User: The target is the ribonuclease P protein component from Bacillales.

Target sequence: MQRRLRLTNRRDFQTVYRWGKSAANSQFVVYYRRNPNTERFRLGISASKKLGNAVVRNRLRRQIKEIVRLHVDQIQPQHDVIIIARKPSTAQDYWQMEKSLLHVLKRAGLLAGRR

Starting nanobody, numbered sequentially: EVQLVESGGGLVQPGGSLRLSCAASGRTSDILQMAWFRQAPGQEREFVAGIRLTDGSTLYADSVRGRFTNSRDNSKNTLYLQMNSLRAEDTAVYYCAALRYAIPYGYIFDDDFDYWGQGTLVTVSS

Modelled complex:
């Protein structure tokens, strides 16, 4: 995931949480807010300590980044997006996680569909 | 970095009322959702009431709807739970919990919450 596509500072996270919209499924919550100042989107990932140790949390972050990177062209541009991993996501393999992430992104209206 | 302290628990007769308080301290400006959970002996912890701090919207478990009211003091970082028409089945340890974001209603589980108080005991007994 390129650095310019990352949402990293606490103030930006707070802005998206406070003023953005959300959607959820059993494995993820997604927050999103329009950001016309970015060409693509900026991605934040939240995997709290309650999900497990550093190995578990780093696996989740790595897999979420990889899935999003592979679908970059399908994601609506000009948004700040935060993906929040919930406890059930820790039991998913990569393919289950991909389906679940695409599902929650679709519920959020963040997938750019073909007509 | 957020601390939650409940108070207001006690012994009350059926039909009585209690008001629980949850005082938040630390980096509280990050908190956007708070909730009450309760746990009776031998039971799983269950959701009671929630409040989204961005717009003040509230959600109640069906078992307490119409009897319990969430409210917040705008000048303090304190969440209140007004419990009226108390019943024996309301006997439990009541916990305050907090999140740095808000979960859409219908998907709120205890394992979503990052910050927890130590609990306050409510006993409803004649």
């Amino acid at each position: 995931m390129q650095r310019r596509l990352r949402l990293t500072n606490r103030r930006d996270f707070q802005t998206v949480y406070r003023w953005g919209k959300s959607a959820a499924n059993s494995q993820f919550v997604v927050y999103y807010r329009r950001n016309p100042n970015t060409e693509r989107f900026r991605l934040g990932i939240s995997a709290s300590k309650k999900l497990g140790n550093a190995v578990v949390r780093n696996r989740l972050r790595r897999q979420i980044k990889e899935i999003v990177r592979l679908h970059v062209d399908q994601i609506q541009p000009q948004h700040d997006v935060i993906i929040i991993a919930r406890k059930p996501s820790t039991a998913q393999d990569y393919w289950q996680m991909e389906k679940s992430l695409l599902h929650v992104l679709k519920r959020a209206g963040l997938l750019a569909g073909r007509r | 970095e957020v601390q939650l302290v409940e108070s207001g628990g006690g012994l009350v007769q059926p039909g009585g009322s209690l008001r629980l308080s949850c005082a938040a301290s630390g980096r509280t400006s990050d908190i956007l959702q708070m909730a009450w959970f309760r746990q009776a002996p031998g039971q799983e912890r269950e959701f009671v009431a929630g409040i989204r701090l961005t717009d003040g919207s509230t959600l109640y478990a069906d078992s307490v709807r119409g009897r319990f009211t969430n409210s917040r003091d705008n000048s303090k970082n304190t969440l209140y739970l007004q419990m009226n028409s108390l019943r024996a089945e309301d006997t439990a340890v009541y916990y305050c919990a907090a999140l740095r974001y808000a979960i859409p209603y219908g998907y709120i589980f205890d394992d979503d919450f990052d910050y927890w108080g130590q609990g306050t005991l409510v006993t409803v007994s004649s």

Advisor: All structures and binding effects here are computed predictions, with none measured experimentally.

User: Which direction does affinity move with the binder mutations Q33M and R100N?

Advisor: Upward, in the prediction, so this becomes the current lead. Position 33 in CDR1 has no stable target contact either way, and position 100 in CDR3 only grazes target Y17. Shedding a positive charge may suit this basic target, but the contacts don't explain the gain.

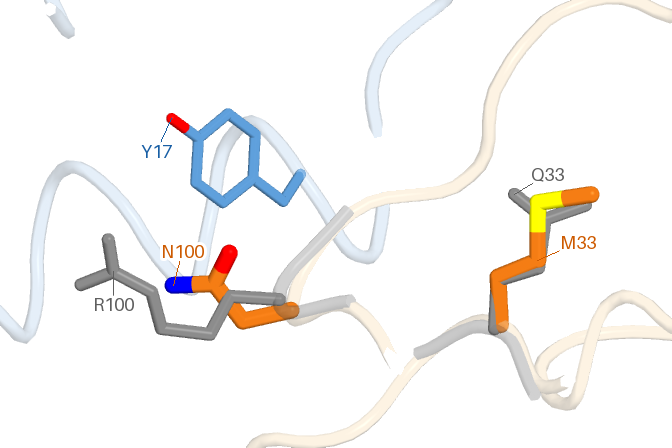
R100N and Q33M with target Y17, showing old side chains in gray, new ones in orange and target residues in blue. The close-ups each come from a single predicted structure, whose polar contacts are dashed; only those that persist from model to model count as bonds in the text.

User: Evaluate adding Y105E and D111E.

Advisor: Predicted affinity decreases, and neither mutation is kept. In CDR3, position 105 still makes no lasting contact, while E111 rests against target K87 as D111 did. Binder P104 loses its packing on target S22, which may contribute.

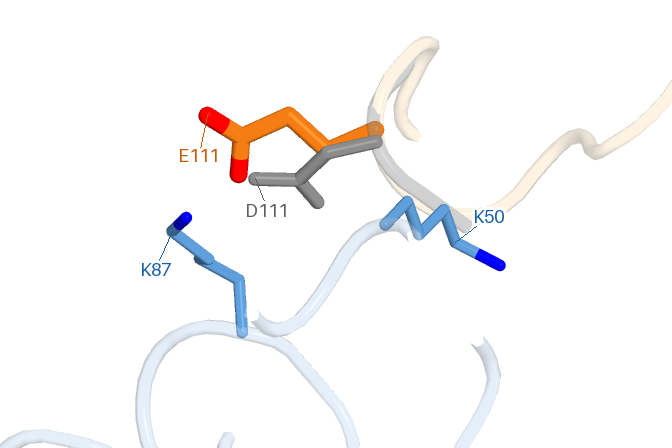
D111E beside target K50 and K87.

User: Does a Y105E, G106D variant lose affinity?

Advisor: No, it is predicted to gain, and becomes the current lead. Where Y105 had no settled partner, E105 packs against target A24 and N25 and forms a salt bridge with R86. Binder F109 also reaches target P88. D106 has no steady contact, but may shape CDR3 so that the glutamate meets the arginine.

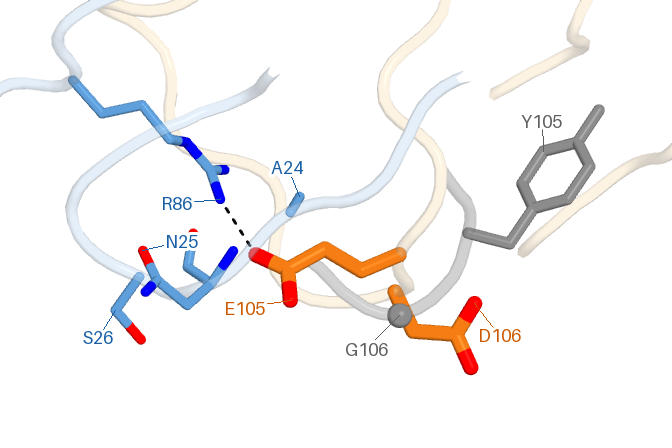
Y105E and G106D with target A24, N25, S26 and R86.

User: Would P104M with D110N compromise the binder's hold?

Advisor: Unlikely; the modelled hold stays about the same, and the current lead stands. P104 lay along target S22, A23 and A24, whereas methionine only brushes S22, and position 110 loses a faint touch on target K50. Binder E105 gives up its salt bridge, but it and binder Y107 gain hydrogen bonds to the target's A24 backbone, possibly compensating.

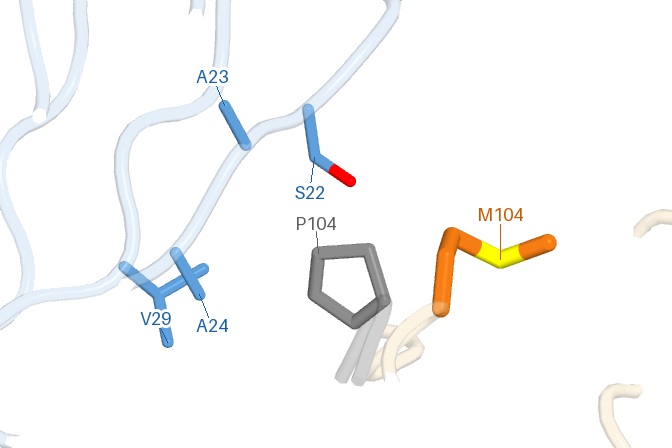
P104M near target S22, A23, A24 and V29.

User: In what direction, if any, would R27W and D30L move binding?

Advisor: Predicted binding stays about level, so these CDR1 mutations are left out. Replacing R27 removes both packing and a like-charge encounter with target R10, effects that may cancel. L30 still leans on target Q14, without D30's backbone hydrogen bond.

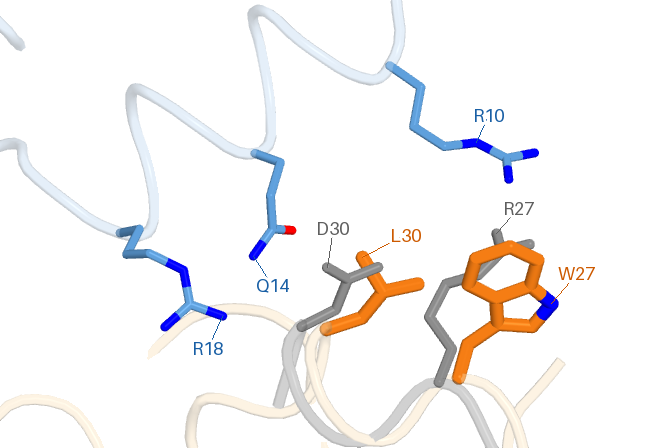
D30L and R27W with target R10, Q14 and R18.

User: Which way does affinity go with L32F and Y101V?

Advisor: Sharply downward, by prediction, and both are dropped. L32 packed against target Y17 and R18, and Y101 in CDR3 against target Y17, Y31 and I84. The variant cannot be placed reliably, so its contacts are unknown. Phenylalanine may crowd this largely aromatic patch, or valine may underfill it.

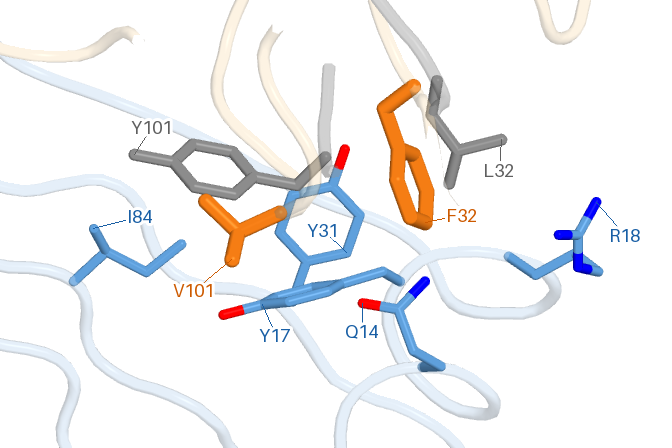
Y101V and L32F laid onto the current lead's pose, with target Y17, R18, Y31 and I84.

User: Evaluate the reversions N100R and E105Y.

Advisor: Computed affinity decreases greatly, so the current lead stays. N100 has by now settled against target Q14 and Y17, while arginine only skims Y17. Y105 touches target A24 and hydrogen-bonds to target R107, but a neutral ring cannot replace the salt bridge to R86. This step alone cannot apportion the loss.

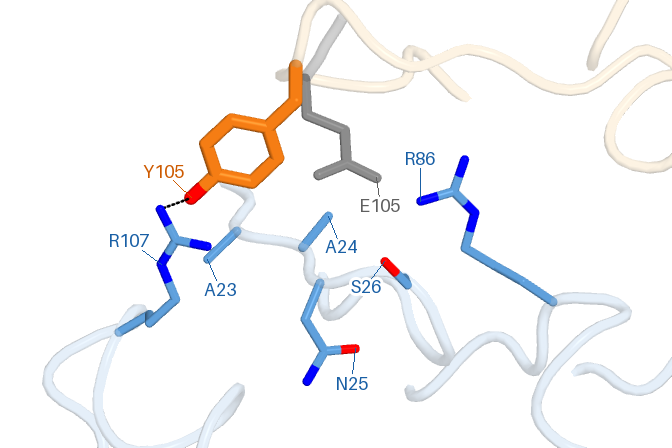
E105Y among target A24, N25, R86 and R107.

User: Does the N100R, F109A variant lose affinity?

Advisor: No, predicted affinity is roughly preserved, though the pair is not adopted. R100 trades asparagine's packing for a position near the like-charged target R10, and A109 loses the ring's contacts with target R86 and P88. Since N100R is tolerated here, E105Y is the likelier cause of the previous drop.

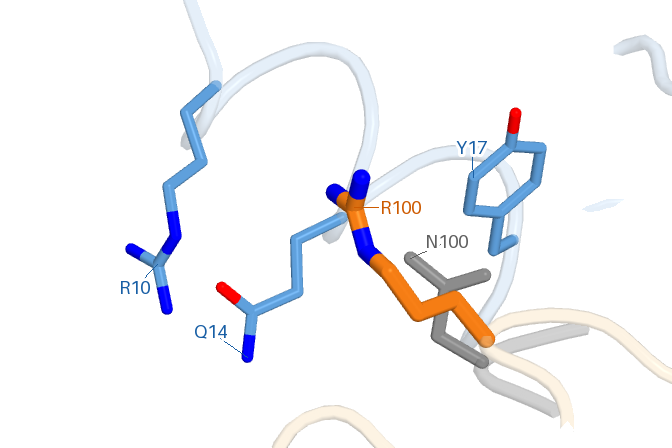
N100R with target R10, Q14 and Y17.

User: Would D30T and Y101D weaken the hold?

Advisor: Yes, severely in the prediction, and both are discarded. D30 engaged target Q14, and Y101 covered target Y17, Y31 and I84. No dependable pose emerges, but putting a short, charged side chain on that hydrophobic surface is plausibly costly.

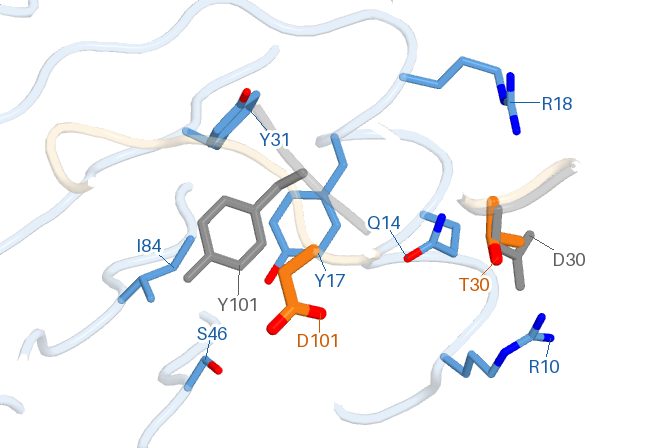
Y101D and D30T overlaid on the current lead's pose, with target R10, Q14, Y17, Y31 and I84.

User: Where, if anywhere, would L32P and I103V move binding?

Advisor: Far downward, as modelled, so neither is retained. The variant's placement is uncertain. I103 in CDR3 only grazed target R86, whereas L32 sat against target Y17 and R18. That makes proline, which shortens the side chain and constrains the backbone, the stronger suspect.

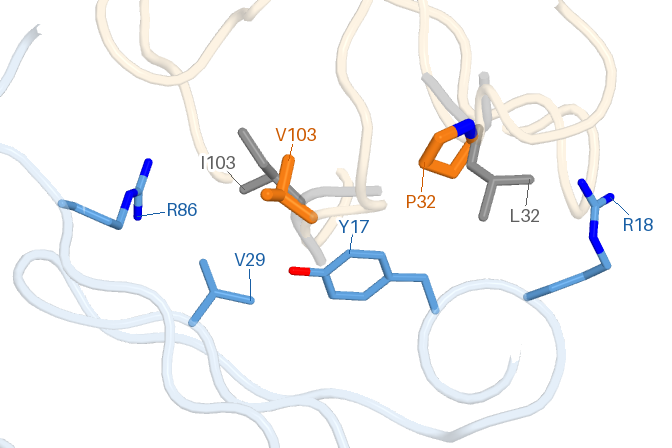
L32P and I103V superimposed on the current lead's pose, with target Y17, R18, V29 and R86.

User: Which direction does affinity move with A102L alone?

Advisor: Steeply downward in the prediction, so alanine stays. The backbone hydrogen bond to target Y31 survives, but binder E105 loses target A24 and its R86 salt bridge, and binder F109 also leaves R86. The extra bulk seems to rearrange CDR3, and new contacts from binder Y107 to target N25 and R107 do not make up for it.

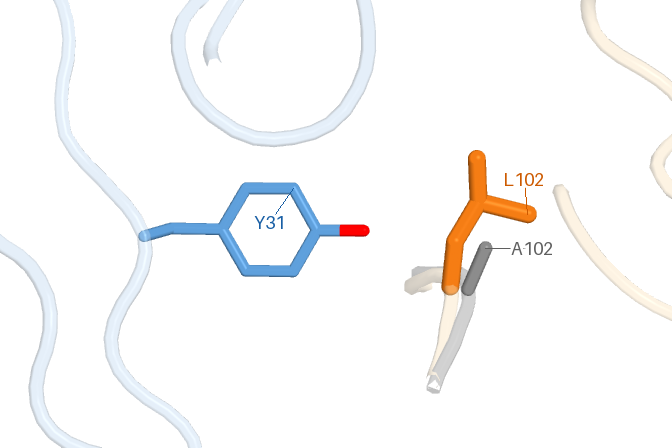
A102L beside target Y31.

User: Evaluate A102G together with E105K.

Advisor: Expected affinity decreases, and the current lead is unchanged. Glycine keeps the backbone bond to target Y31, but K105 loses glutamate's contacts, plausibly repelled by target R86. Binder D30 and F109 lose packing while T54 and Y107 gain some. Glycine's flexibility could also contribute.

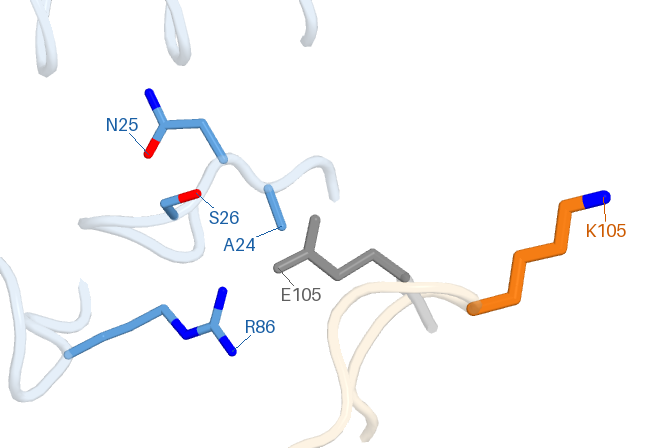
E105K with target A24, N25, S26 and R86.

User: Does the R27L, L32V variant lose affinity?

Advisor: Yes, a large loss is predicted, and it is set aside. L27 leaves target R10, and the shorter V32 reaches target Y17 but no longer R18. The pose shifts and binder E105 loses its salt bridge. Replacing R27 was tolerated earlier, which points toward L32V.

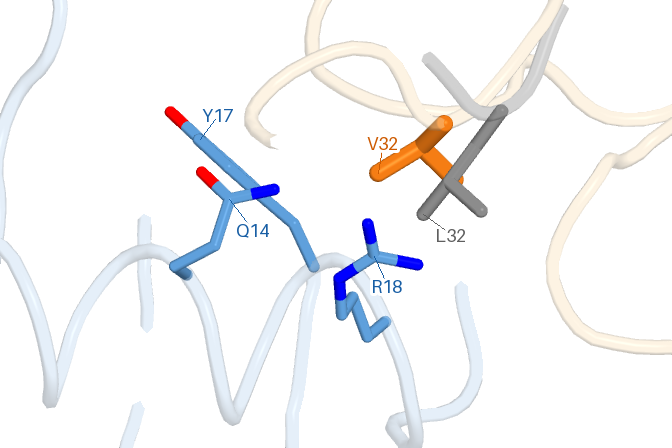
L32V near target Q14, Y17 and R18.

User: Would D111E alone compromise the hold?

Advisor: Unlikely; the hold is predicted to tighten, making this the current lead. Both acids lie against target K50 and K87, though glutamate's reach may suit those lysines better. Binder N100 also gains a backbone hydrogen bond to target Q14. D111E with Y105E fared worse when G106D was absent, so the surrounding loop appears to matter.

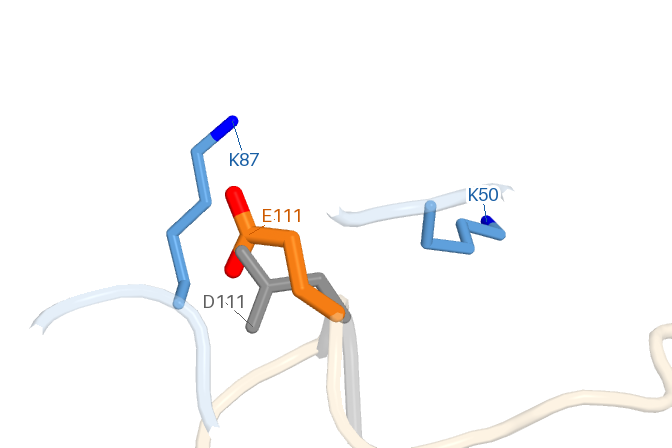
D111E with target K50 and K87.

User: In what direction, if any, would P104L move binding?

Advisor: Strongly downward, by prediction, so proline remains. Its fit along target S22, A23 and A24 shrinks to a glancing touch on S22, and binder E105 loses its bridge to target R86. The tolerated P104M, D110N variant had similar losses but gained hydrogen bonds, which may explain the difference.

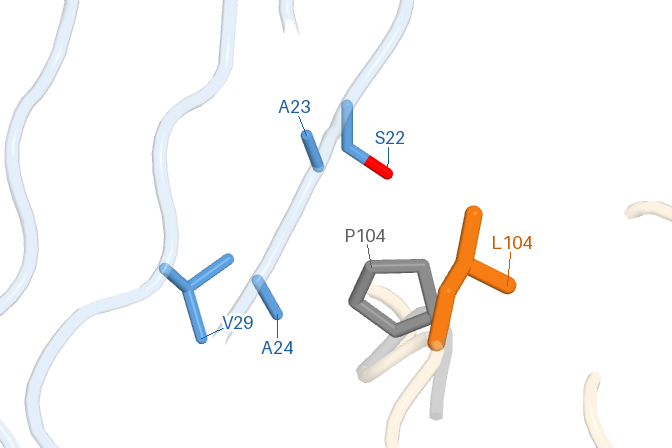
P104L alongside target S22, A23, A24 and V29.

User: Which way does affinity move with Y101L and F109L?

Advisor: Far downward in the model, and neither is kept. L101 still meets target Y17, Y31 and I84, perhaps less snugly than an aromatic ring, while L109 keeps target P88 but loses R86. Binder R27, N100 and E111 also lose contacts. Since F109A was tolerated alongside N100R, Y101L probably matters more.

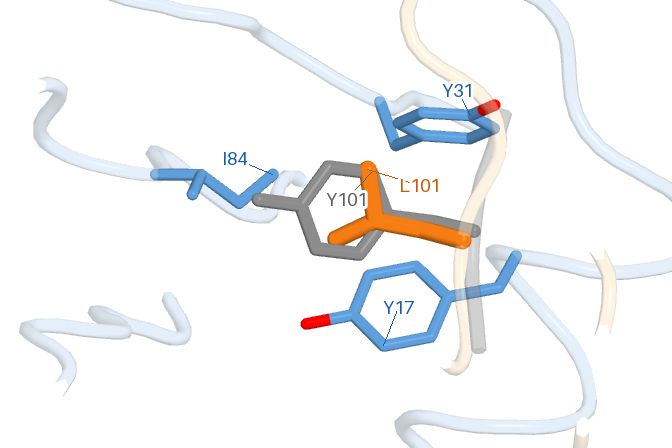
Y101L against target Y17, Y31 and I84.

User: Which design is best overall, and what does this target want?

Advisor: The best carries Q33M, R100N, Y105E, G106D and D111E. It is predicted to bind far better than the start, with a confidently modelled interface.

Final sequence: EVQLVESGGGLVQPGGSLRLSCAASGRTSDILMMAWFRQAPGQEREFVAGIRLTDGSTLYADSVRGRFTNSRDNSKNTLYLQMNSLRAEDTAVYYCAALNYAIPEDYIFDEDFDYWGQGTLVTVSS

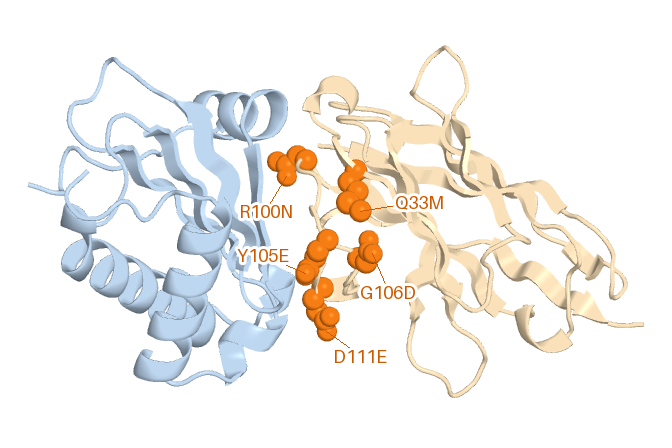
The final complex, with the target pale blue, the binder pale orange and side chains that differ from the start as orange spheres.

The predictions favor leucine at binder position 32 against target Y17 and R18, and tyrosine at 101 over target Y17, Y31 and I84. In the same CDR3 stretch, they favor a small alanine at 102 and proline at 104, the latter lying along the target's S22 to A24 strand.

Around this core they favor acidic side chains facing basic ones: binder E105 and D112 at target R86, E111 at target K50 and K87, and D30 at target R10. D106 may support this indirectly, while binder positions 27 and 109 appear more forgiving.

They argue against leucine at 102 or 104 and, with less certainty because those mutations came in pairs, against replacing L32, removing the ring at 101, or exchanging E105 for tyrosine or lysine.